The target is bacterial ribose-5-phosphate isomerase B.

Target sequence: MKLGVCSDHAGYQLKEQVKEWLAAMQIECVDYGTHSEERCDYPDYAHQLAFAIQMGTVDRGIAICGTGNGMAMTLNKYNVIRAGLAWNEDIAKLIRAHNDANVLVMPARFIETAEAERCLHAFLDTPFEGGRHKERIDKMVLPTC

Starting minibinder: QALERLIQETKVFIAYLKRQRAKVRQALRDNKAGIRPLSPKVEESKKKEVRVLSDMIADLERALRAMQRRLRRLQQ

Computed backbone of the complex, before any changes:
Amino acid sequence: MKLGVCSDHAGYQLKEQVKEWLAAMQIECVDYGTHSEERCDYPDYAHQLAFAIQMGTVDRGIAICGTGNGMAMTLNKYNVIRAGLAWNEDIAKLIRAHNDANVLVMPARFIETAEAERCLHAFLDTPFEGGRHKERIDKMVLPTC
Amino acid sequence: QALERLIQETKVFIAYLKRQRAKVRQALRDNKAGIRPLSPKVEESKKKEVRVLSDMIADLERALRAMQRRLRRLQQ
């Protein structure tokens, strides 16, 4: 499994910590930015992560901003992406188990470091349950004729 | 139709990434000329950004060519 990571400036420090946790787990990741604490705009990095997933360069993503909402909203404009916003371990498990999330979004300003680590593990370790949940997920795309 | 839309979106995104890279490169040139100095830490982060953007542009250009070849085959 190869991951992409991204953040804006508010998520920068947590993104760097996530990279250290992933390295300790021997999980390869690509860092799409931001690359410093300079003020920046989260869509610039969300789009890079989204295109990387769309093209198969990475399998899943971790995206971080202040509240997580901007990252989640931007990423979820892409049909191939199910970005789940999680601020605790239980939610991180459920976005995997029930929603087949391929991107974990974390709210840097509202999550403690220890909880973020638990969310990362939950995201990586929890399988999708399939079944009725798959049927629900298939309804997420906009209807076509 | 879906492939045609993805091709167009990819072209637009490549152009966007090239503009962002040009801005970062200009900041690096300005720093080298002494116009708007950067700290060593910020300079290194901008050099890294150019590398990441260049890698992504190359990957997307390769994917774009493959999609365009696929579209031509489907239209024959």
């Amino acid at each position: 499994m190869k991951l992409g990571v991204c953040s804006d400036h508010a998520g920068y420090q947590l993104k760097e910590q996530v990279k250290e946790w992933l390295a300790a787990m021997q999980i390869e990741c690509v860092d799409y930015g931001t690359h410093s604490e300079e003020r920046c705009d989260y869509p610039d990095y969300a789009h890079q992560l989204a295109f990387a997933i769309q093209m198969g360069t990475v399998d899943r993503g971790i995206a971080i901003c202040g509240t997580g909402n901007g990252m989640a909203m931007t990423l979820n404009k892409y049909n191939v992406i199910r970005a789940g916003l999680a601020w605790n371990e239980d939610i991180a498990k459920l976005i995997r188990a029930h929603n087949d999330a391929n991107v974990l979004v974390m709210p840097a300003r509202f999550i403690e470091t220890a909880e973020a680590e638990r969310c990362l593990h939950a995201f990586l370790d929890t399988p999708f349950e399939g079944g009725r949940h798959k049927e629900r997920i298939d309804k997420m795309v906009l209807p076509t004729c | 139709q879906a492939l045609e839309r993805l091709i167009q979106e990819t072209k637009v995104f490549i152009a966007y990434l090239k503009r962002q890279r040009a801005k970062v490169r200009q900041a690096l040139r300005d720093n080298k000329a002494g116009i708007r100095p950067l700290s060593p830490k910020v300079e290194e982060s901008k050099k890294k950004e150019v590398r990441v953007l260049s890698d992504m542009i190359a990957d997307l250009e390769r994917a774009l060519r493959a999609m365009q070849r696929r579209l031509r085959r489907l239209q024959q």

All structures and binding outcomes here were computed by a model, and none was measured.

The first step was Leu53Phe, at a leucine on the binder's second helix that only grazed target Gln48. The variant ranked lower than the start and was dropped. It could not be placed on the target with confidence, so any reason is a guess, but the ring may have been too bulky.

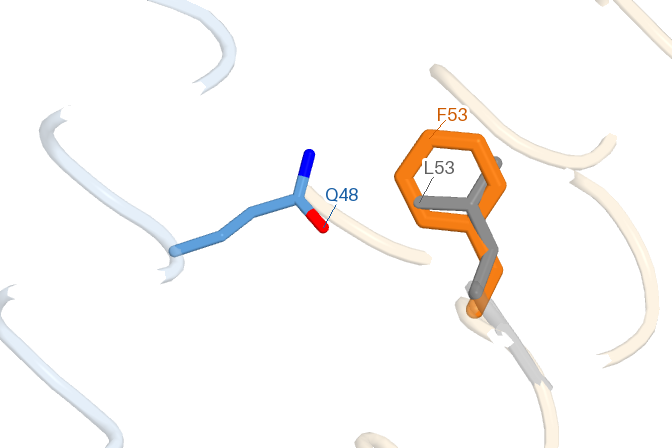
Leu53Phe near target Gln48, with the old side chain in gray, the new one in orange and target residues in blue. In every panel, a dashed line is a polar contact in that particular model; the text goes by what most predictions agree on, which may be fewer bonds.

Ser45His replaced a small second-helix residue that rested against target His35. This was predicted to diminish binding, so serine stayed. No reliable bound structure emerged; perhaps there was little room beside the target's own histidine.

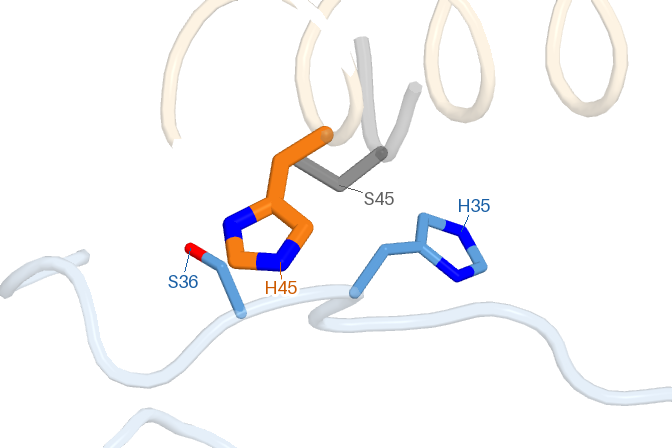
Ser45His beside target His35 and Ser36.

Asp59Ser removed a second-helix carboxylate that lightly touched target Thr57. The ranking hardly moved, and aspartate was retained. The serine had no consistent partner, while contacts elsewhere were both gained and lost, suggesting that the aspartate contributed little in this design.

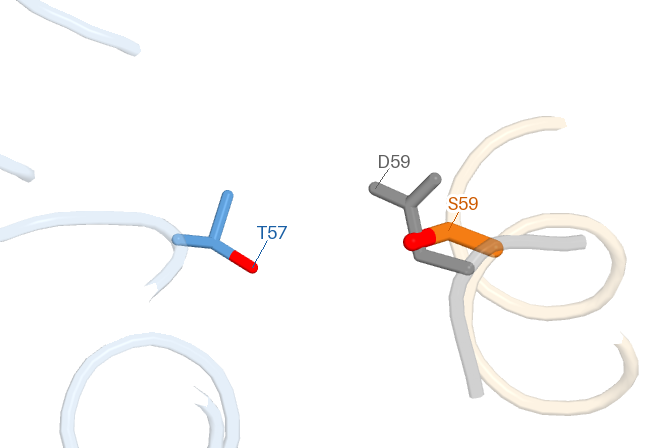
Asp59Ser near target Thr57.

On the first helix, Phe13Trp enlarged a ring that lay against target His47, Gln48 and Phe51. The substitution was expected to reduce affinity and was discarded. The modelled complex was uncertain, though an indole may simply have been the wrong shape for a site that accommodated a phenyl ring.

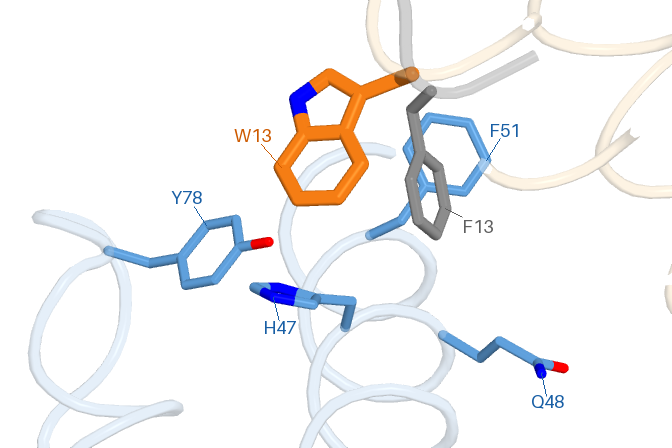
Phe13Trp with target His47, Gln48, Phe51 and Tyr78.

Glu49Asp shortened a second-helix side chain that leaned on target His35. Predicted binding was about the same, and glutamate stayed. The aspartate only skimmed target His35 and Tyr45, so the lost packing was probably of modest value.

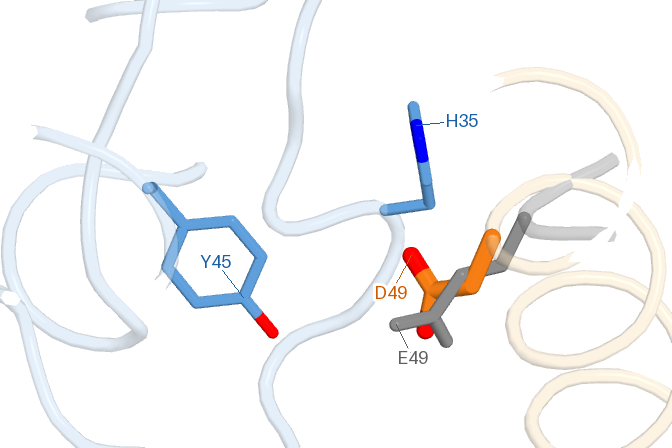
Glu49Asp near target His35 and Tyr45.

Glu9Asp made the same shortening on the first helix, where the glutamate brushed target Phe51. It ranked level with the start and was not kept. The aspartate brushed the same ring, as might be expected at a peripheral position, although binder Met56 lost contact with target Ala52.

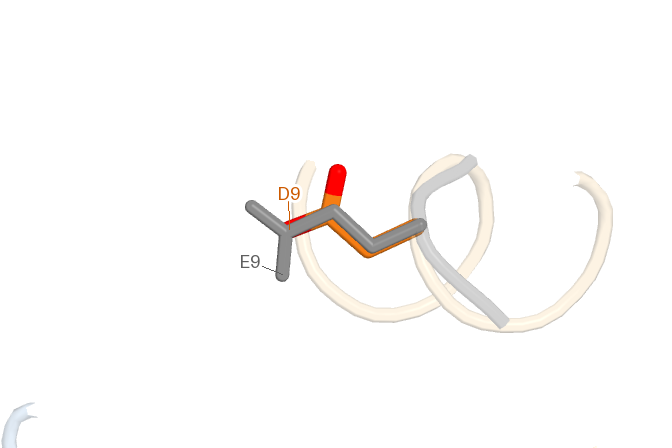
Glu9Asp, with no target residue close enough to be drawn.

The next step combined Glu49Ile and Leu60Ile on the second helix, where the glutamate met target His35 and the leucine sat against target Phe51 and Met55. The pair ranked lower and was set aside. Both isoleucines made only glancing contacts, Ile49 with target His35 and Tyr45 and Ile60 with target Phe51. Binder Val42 and Met67 picked up packing, but apparently too little to compensate. Looser hydrophobic contact at position 60 is a plausible cause, though neither substitution was tested alone.

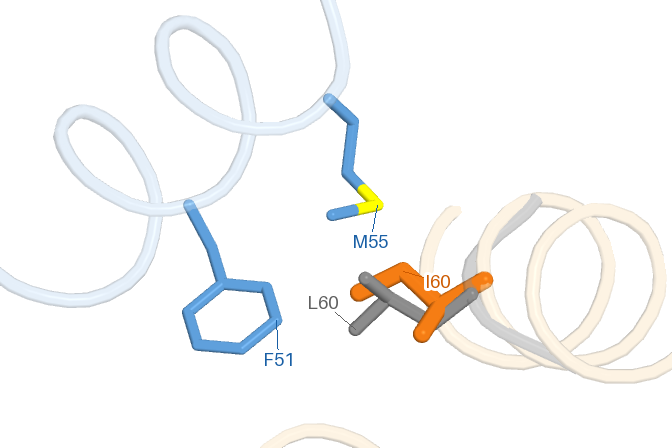
Leu60Ile beside target Phe51 and Met55.

Tyr16Trp exchanged a first-helix tyrosine that hydrogen-bonded to target Asp44. It was predicted to boost binding greatly, and the variant became the working design. The tryptophan packed against both Asp44 and His47 of the target, while binder Val52 lost its contact with target Tyr32. Covering this patch with a broad indole was probably worth more than the hydrogen bond, for which water can compete.

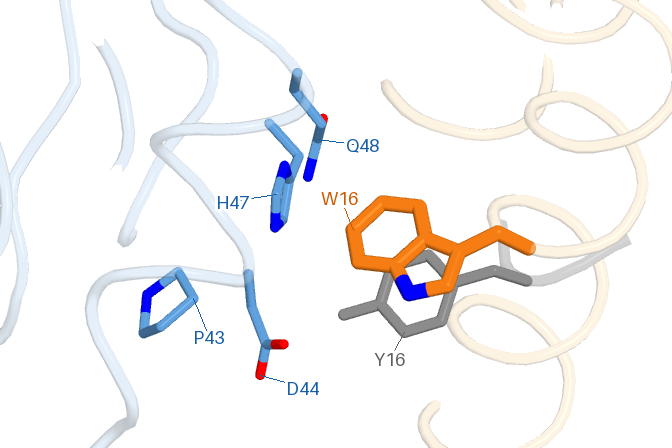
Tyr16Trp with target Pro43, Asp44, His47 and Gln48.

Phe13Met and Ser45Thr came together, altering residues that now touched target His47 and Phe51, and target His35, respectively. The combination was expected to reduce affinity relative to the working design and was not adopted. Thr45 still met target His35, but Met13 held only target Phe51. That ring gained contacts with binder Trp16 and Leu17 and lost one with Leu60. Removing the phenyl group may have unsettled this cluster, although the threonine could share the blame.

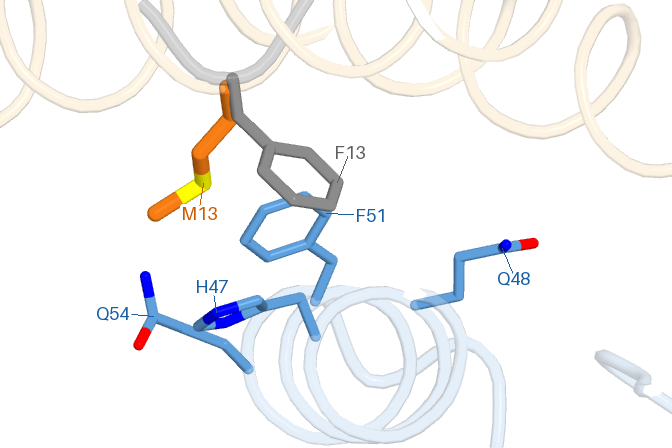
Phe13Met with target His47, Gln48, Phe51 and Gln54.

Phe13Leu then changed only the binder residue lying against target His47 and Phe51. This variant ranked far lower, and phenylalanine remained. There was no trustworthy complex to inspect, but together with the tryptophan and methionine variants, the result suggests that the site needed the size and flat shape of a phenyl ring as well as its hydrophobicity.

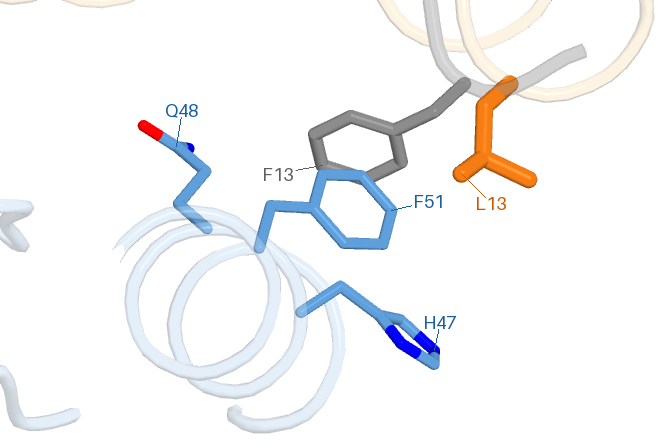
Phe13Leu with target His47, Gln48 and Phe51.

Gln20Arg put a positive charge on the first helix, where glutamine just reached target Asp44. Expected affinity was essentially unchanged, so the substitution was left out. The arginine did pack against target Asp44, form a salt bridge with it and hydrogen-bond to target Tyr45. The cost of desolvating and ordering a long charged side chain may have cancelled those gains.

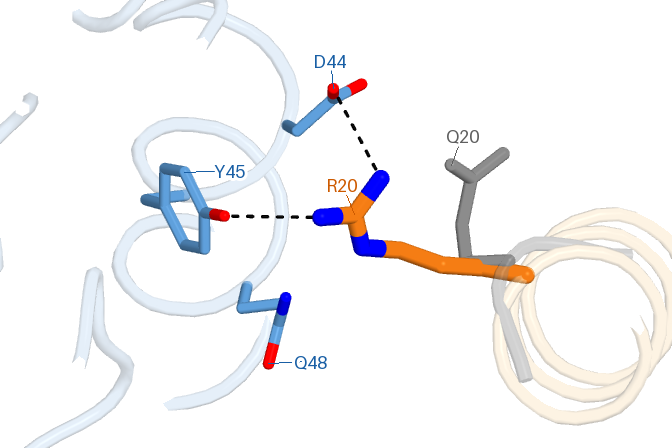
Gln20Arg near target Asp44, Tyr45 and Gln48.

Ala63Lys lengthened a second-helix residue that had only marginal contact with target Met55. It was expected to enhance affinity and joined Trp16 in the working design. The lysine lay against that methionine, as did binder Leu6. Binder Val52 also regained target Tyr32, and binder Asp59 hydrogen-bonded to target Thr57. Since methionine is uncharged, the benefit plausibly came from lysine's hydrocarbon stem and the closer fit around it.

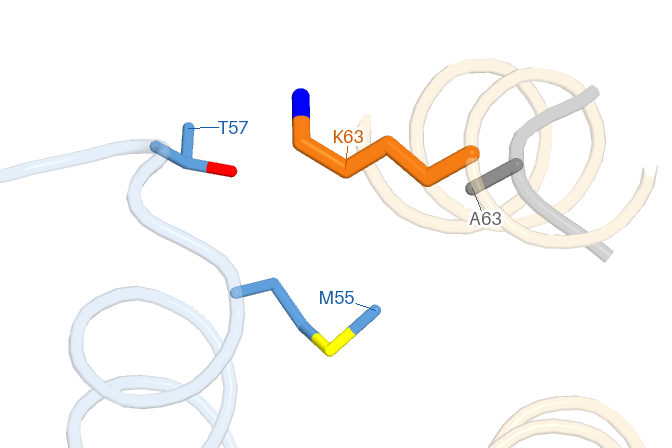
Ala63Lys beside target Met55 and Thr57.

Gln20Lys returned to the binder glutamine at the edge of target Asp44. The variant ranked alongside the working design and was not carried forward. Like arginine, lysine packed against the aspartate and made a salt bridge, so an ion pair here seemed to bring little net benefit.

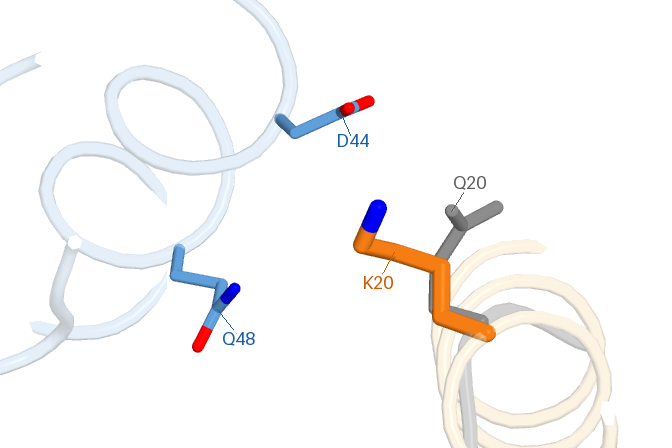
Gln20Lys near target Asp44 and Gln48.

Trp16Leu swapped the indole covering target Asp44 and His47 for a smaller aliphatic group. The change was predicted to diminish binding sharply, and tryptophan stayed. Leucine made no lasting contact with the target, and binder Leu6, Val52 and Met56 also lost packing. It was probably too short to span the patch, with effects felt along both helices.

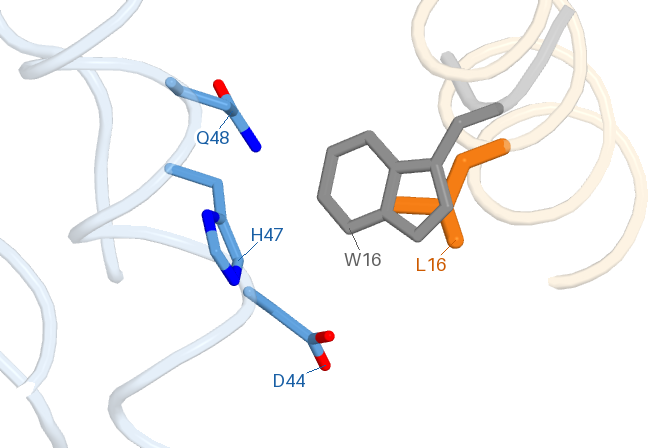
Trp16Leu with target Asp44, His47 and Gln48.

Lys48Met neutralized a second-helix lysine that touched target His35 and sat near the like charge of target Lys19. Predicted binding held steady, and the lysine was retained. Methionine preserved the histidine contact without the charge, which suggests that any repulsion had been mild.

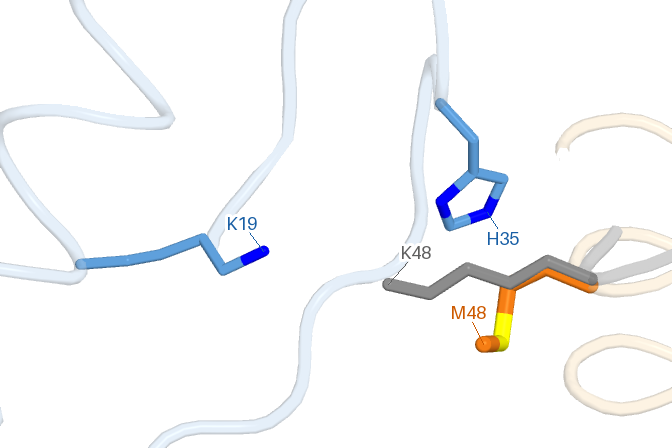
Lys48Met near target Lys19 and His35.

Trp16Glu was paired with Val52Gln, replacing the indole on target Asp44 and His47 and a second-helix valine on target Tyr32. Together they ranked lower, and neither was kept. Gln52 packed against target Tyr32 and His35 and hydrogen-bonded to target Gln48, whereas Glu16 found no stable partner. Losing the indole and putting an acid near target Asp44 likely outweighed anything the glutamine added, though their effects were not separated.

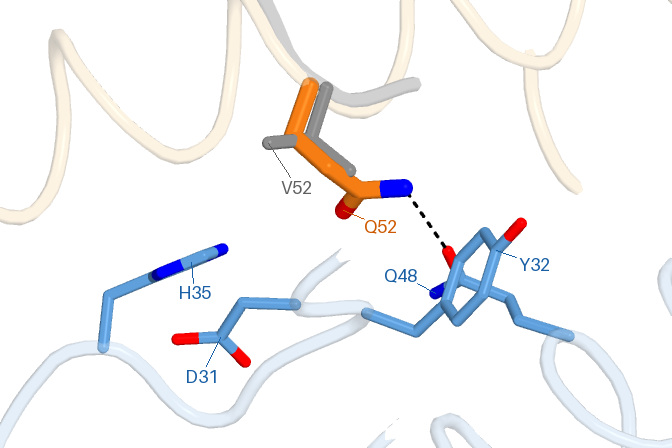
Val52Gln with target Asp31, Tyr32, His35 and Gln48.

Ser45Gly and Leu53Ile changed the binder serine resting on target His35 and the leucine grazing target Gln48. The pair was predicted to boost binding, and both entered the working design. Gly45 and Ile53 touched those respective partners only lightly, while binder Val42 gained packing against target Glu38. Removing the serine side chain may have let the helix settle closer, consistent with the lower ranks of variants carrying histidine or threonine there. The contacts explain little, however, and neither substitution can be credited alone.

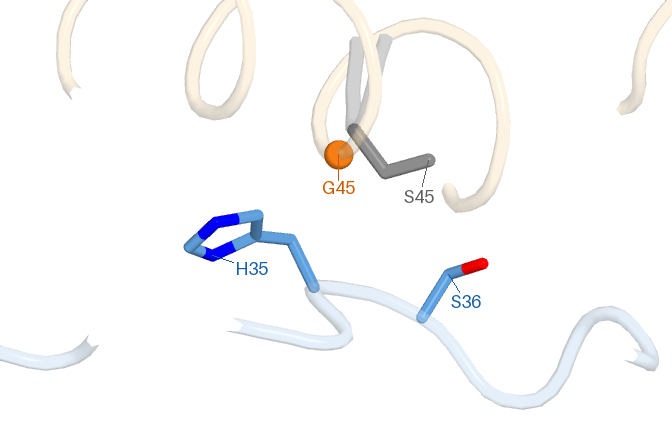
Ser45Gly beside target His35 and Ser36.

Met56Phe introduced a ring where a second-helix methionine nestled among target Tyr32, Gln48, Phe51 and Ala52. It made no appreciable difference to expected affinity, so methionine stayed. Phenylalanine reached the same partners, and binder Trp16 added a contact with target Gln48. The pocket apparently accepted either large hydrophobic side chain.

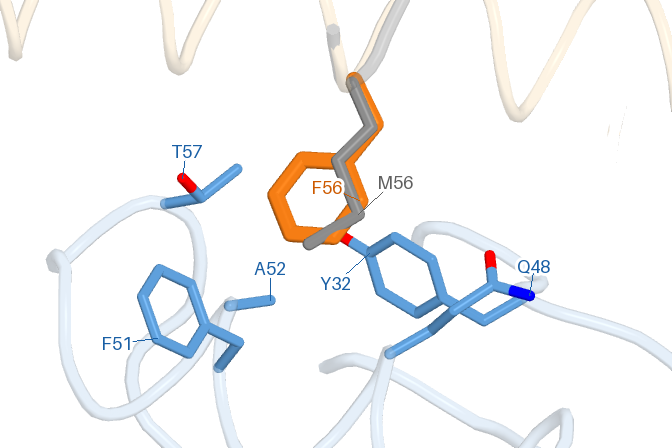
Met56Phe among target Tyr32, Gln48, Phe51, Ala52 and Thr57.

The best design of the series carried Tyr16Trp, Ser45Gly, Leu53Ile and Ala63Lys. It ranked far higher than the start, and its interface was predicted with confidence.

Final sequence: QALERLIQETKVFIAWLKRQRAKVRQALRDNKAGIRPLSPKVEEGKKKEVRVISDMIADLERKLRAMQRRLRRLQQ

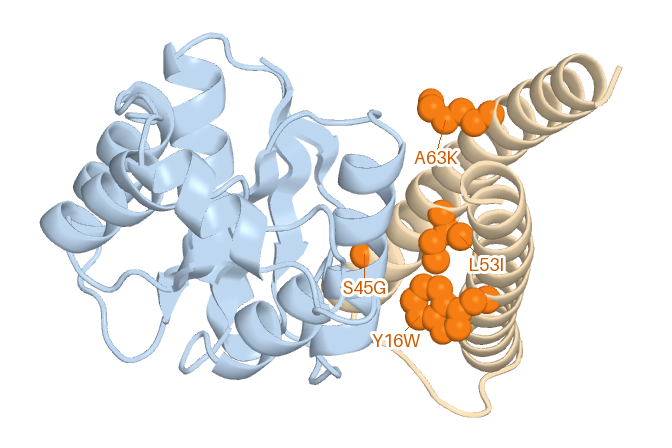
The whole final complex, with the target in pale blue, the binder in pale orange and the side chains that differ from the start as orange spheres.

For this target, the predictions favored two aromatics on the binder's first helix above all: Phe13 against target His47 and Phe51, and Trp16 across target Asp44 and His47. On the second helix, they accepted methionine or phenylalanine at 56, and favored a long side chain such as lysine at 63 to reach target Met55. Leucine at 60, glycine at 45 and isoleucine at 53 also appeared preferable, but only on the evidence of paired substitutions.

The predictions argued against replacing either aromatic, especially with leucine, and against histidine at 45 or phenylalanine at 53. Adding salt bridges to target Asp44 or removing the like charge near target Lys19 changed little, so well-fitted packing seemed to matter more to modelled affinity than charge pairing did.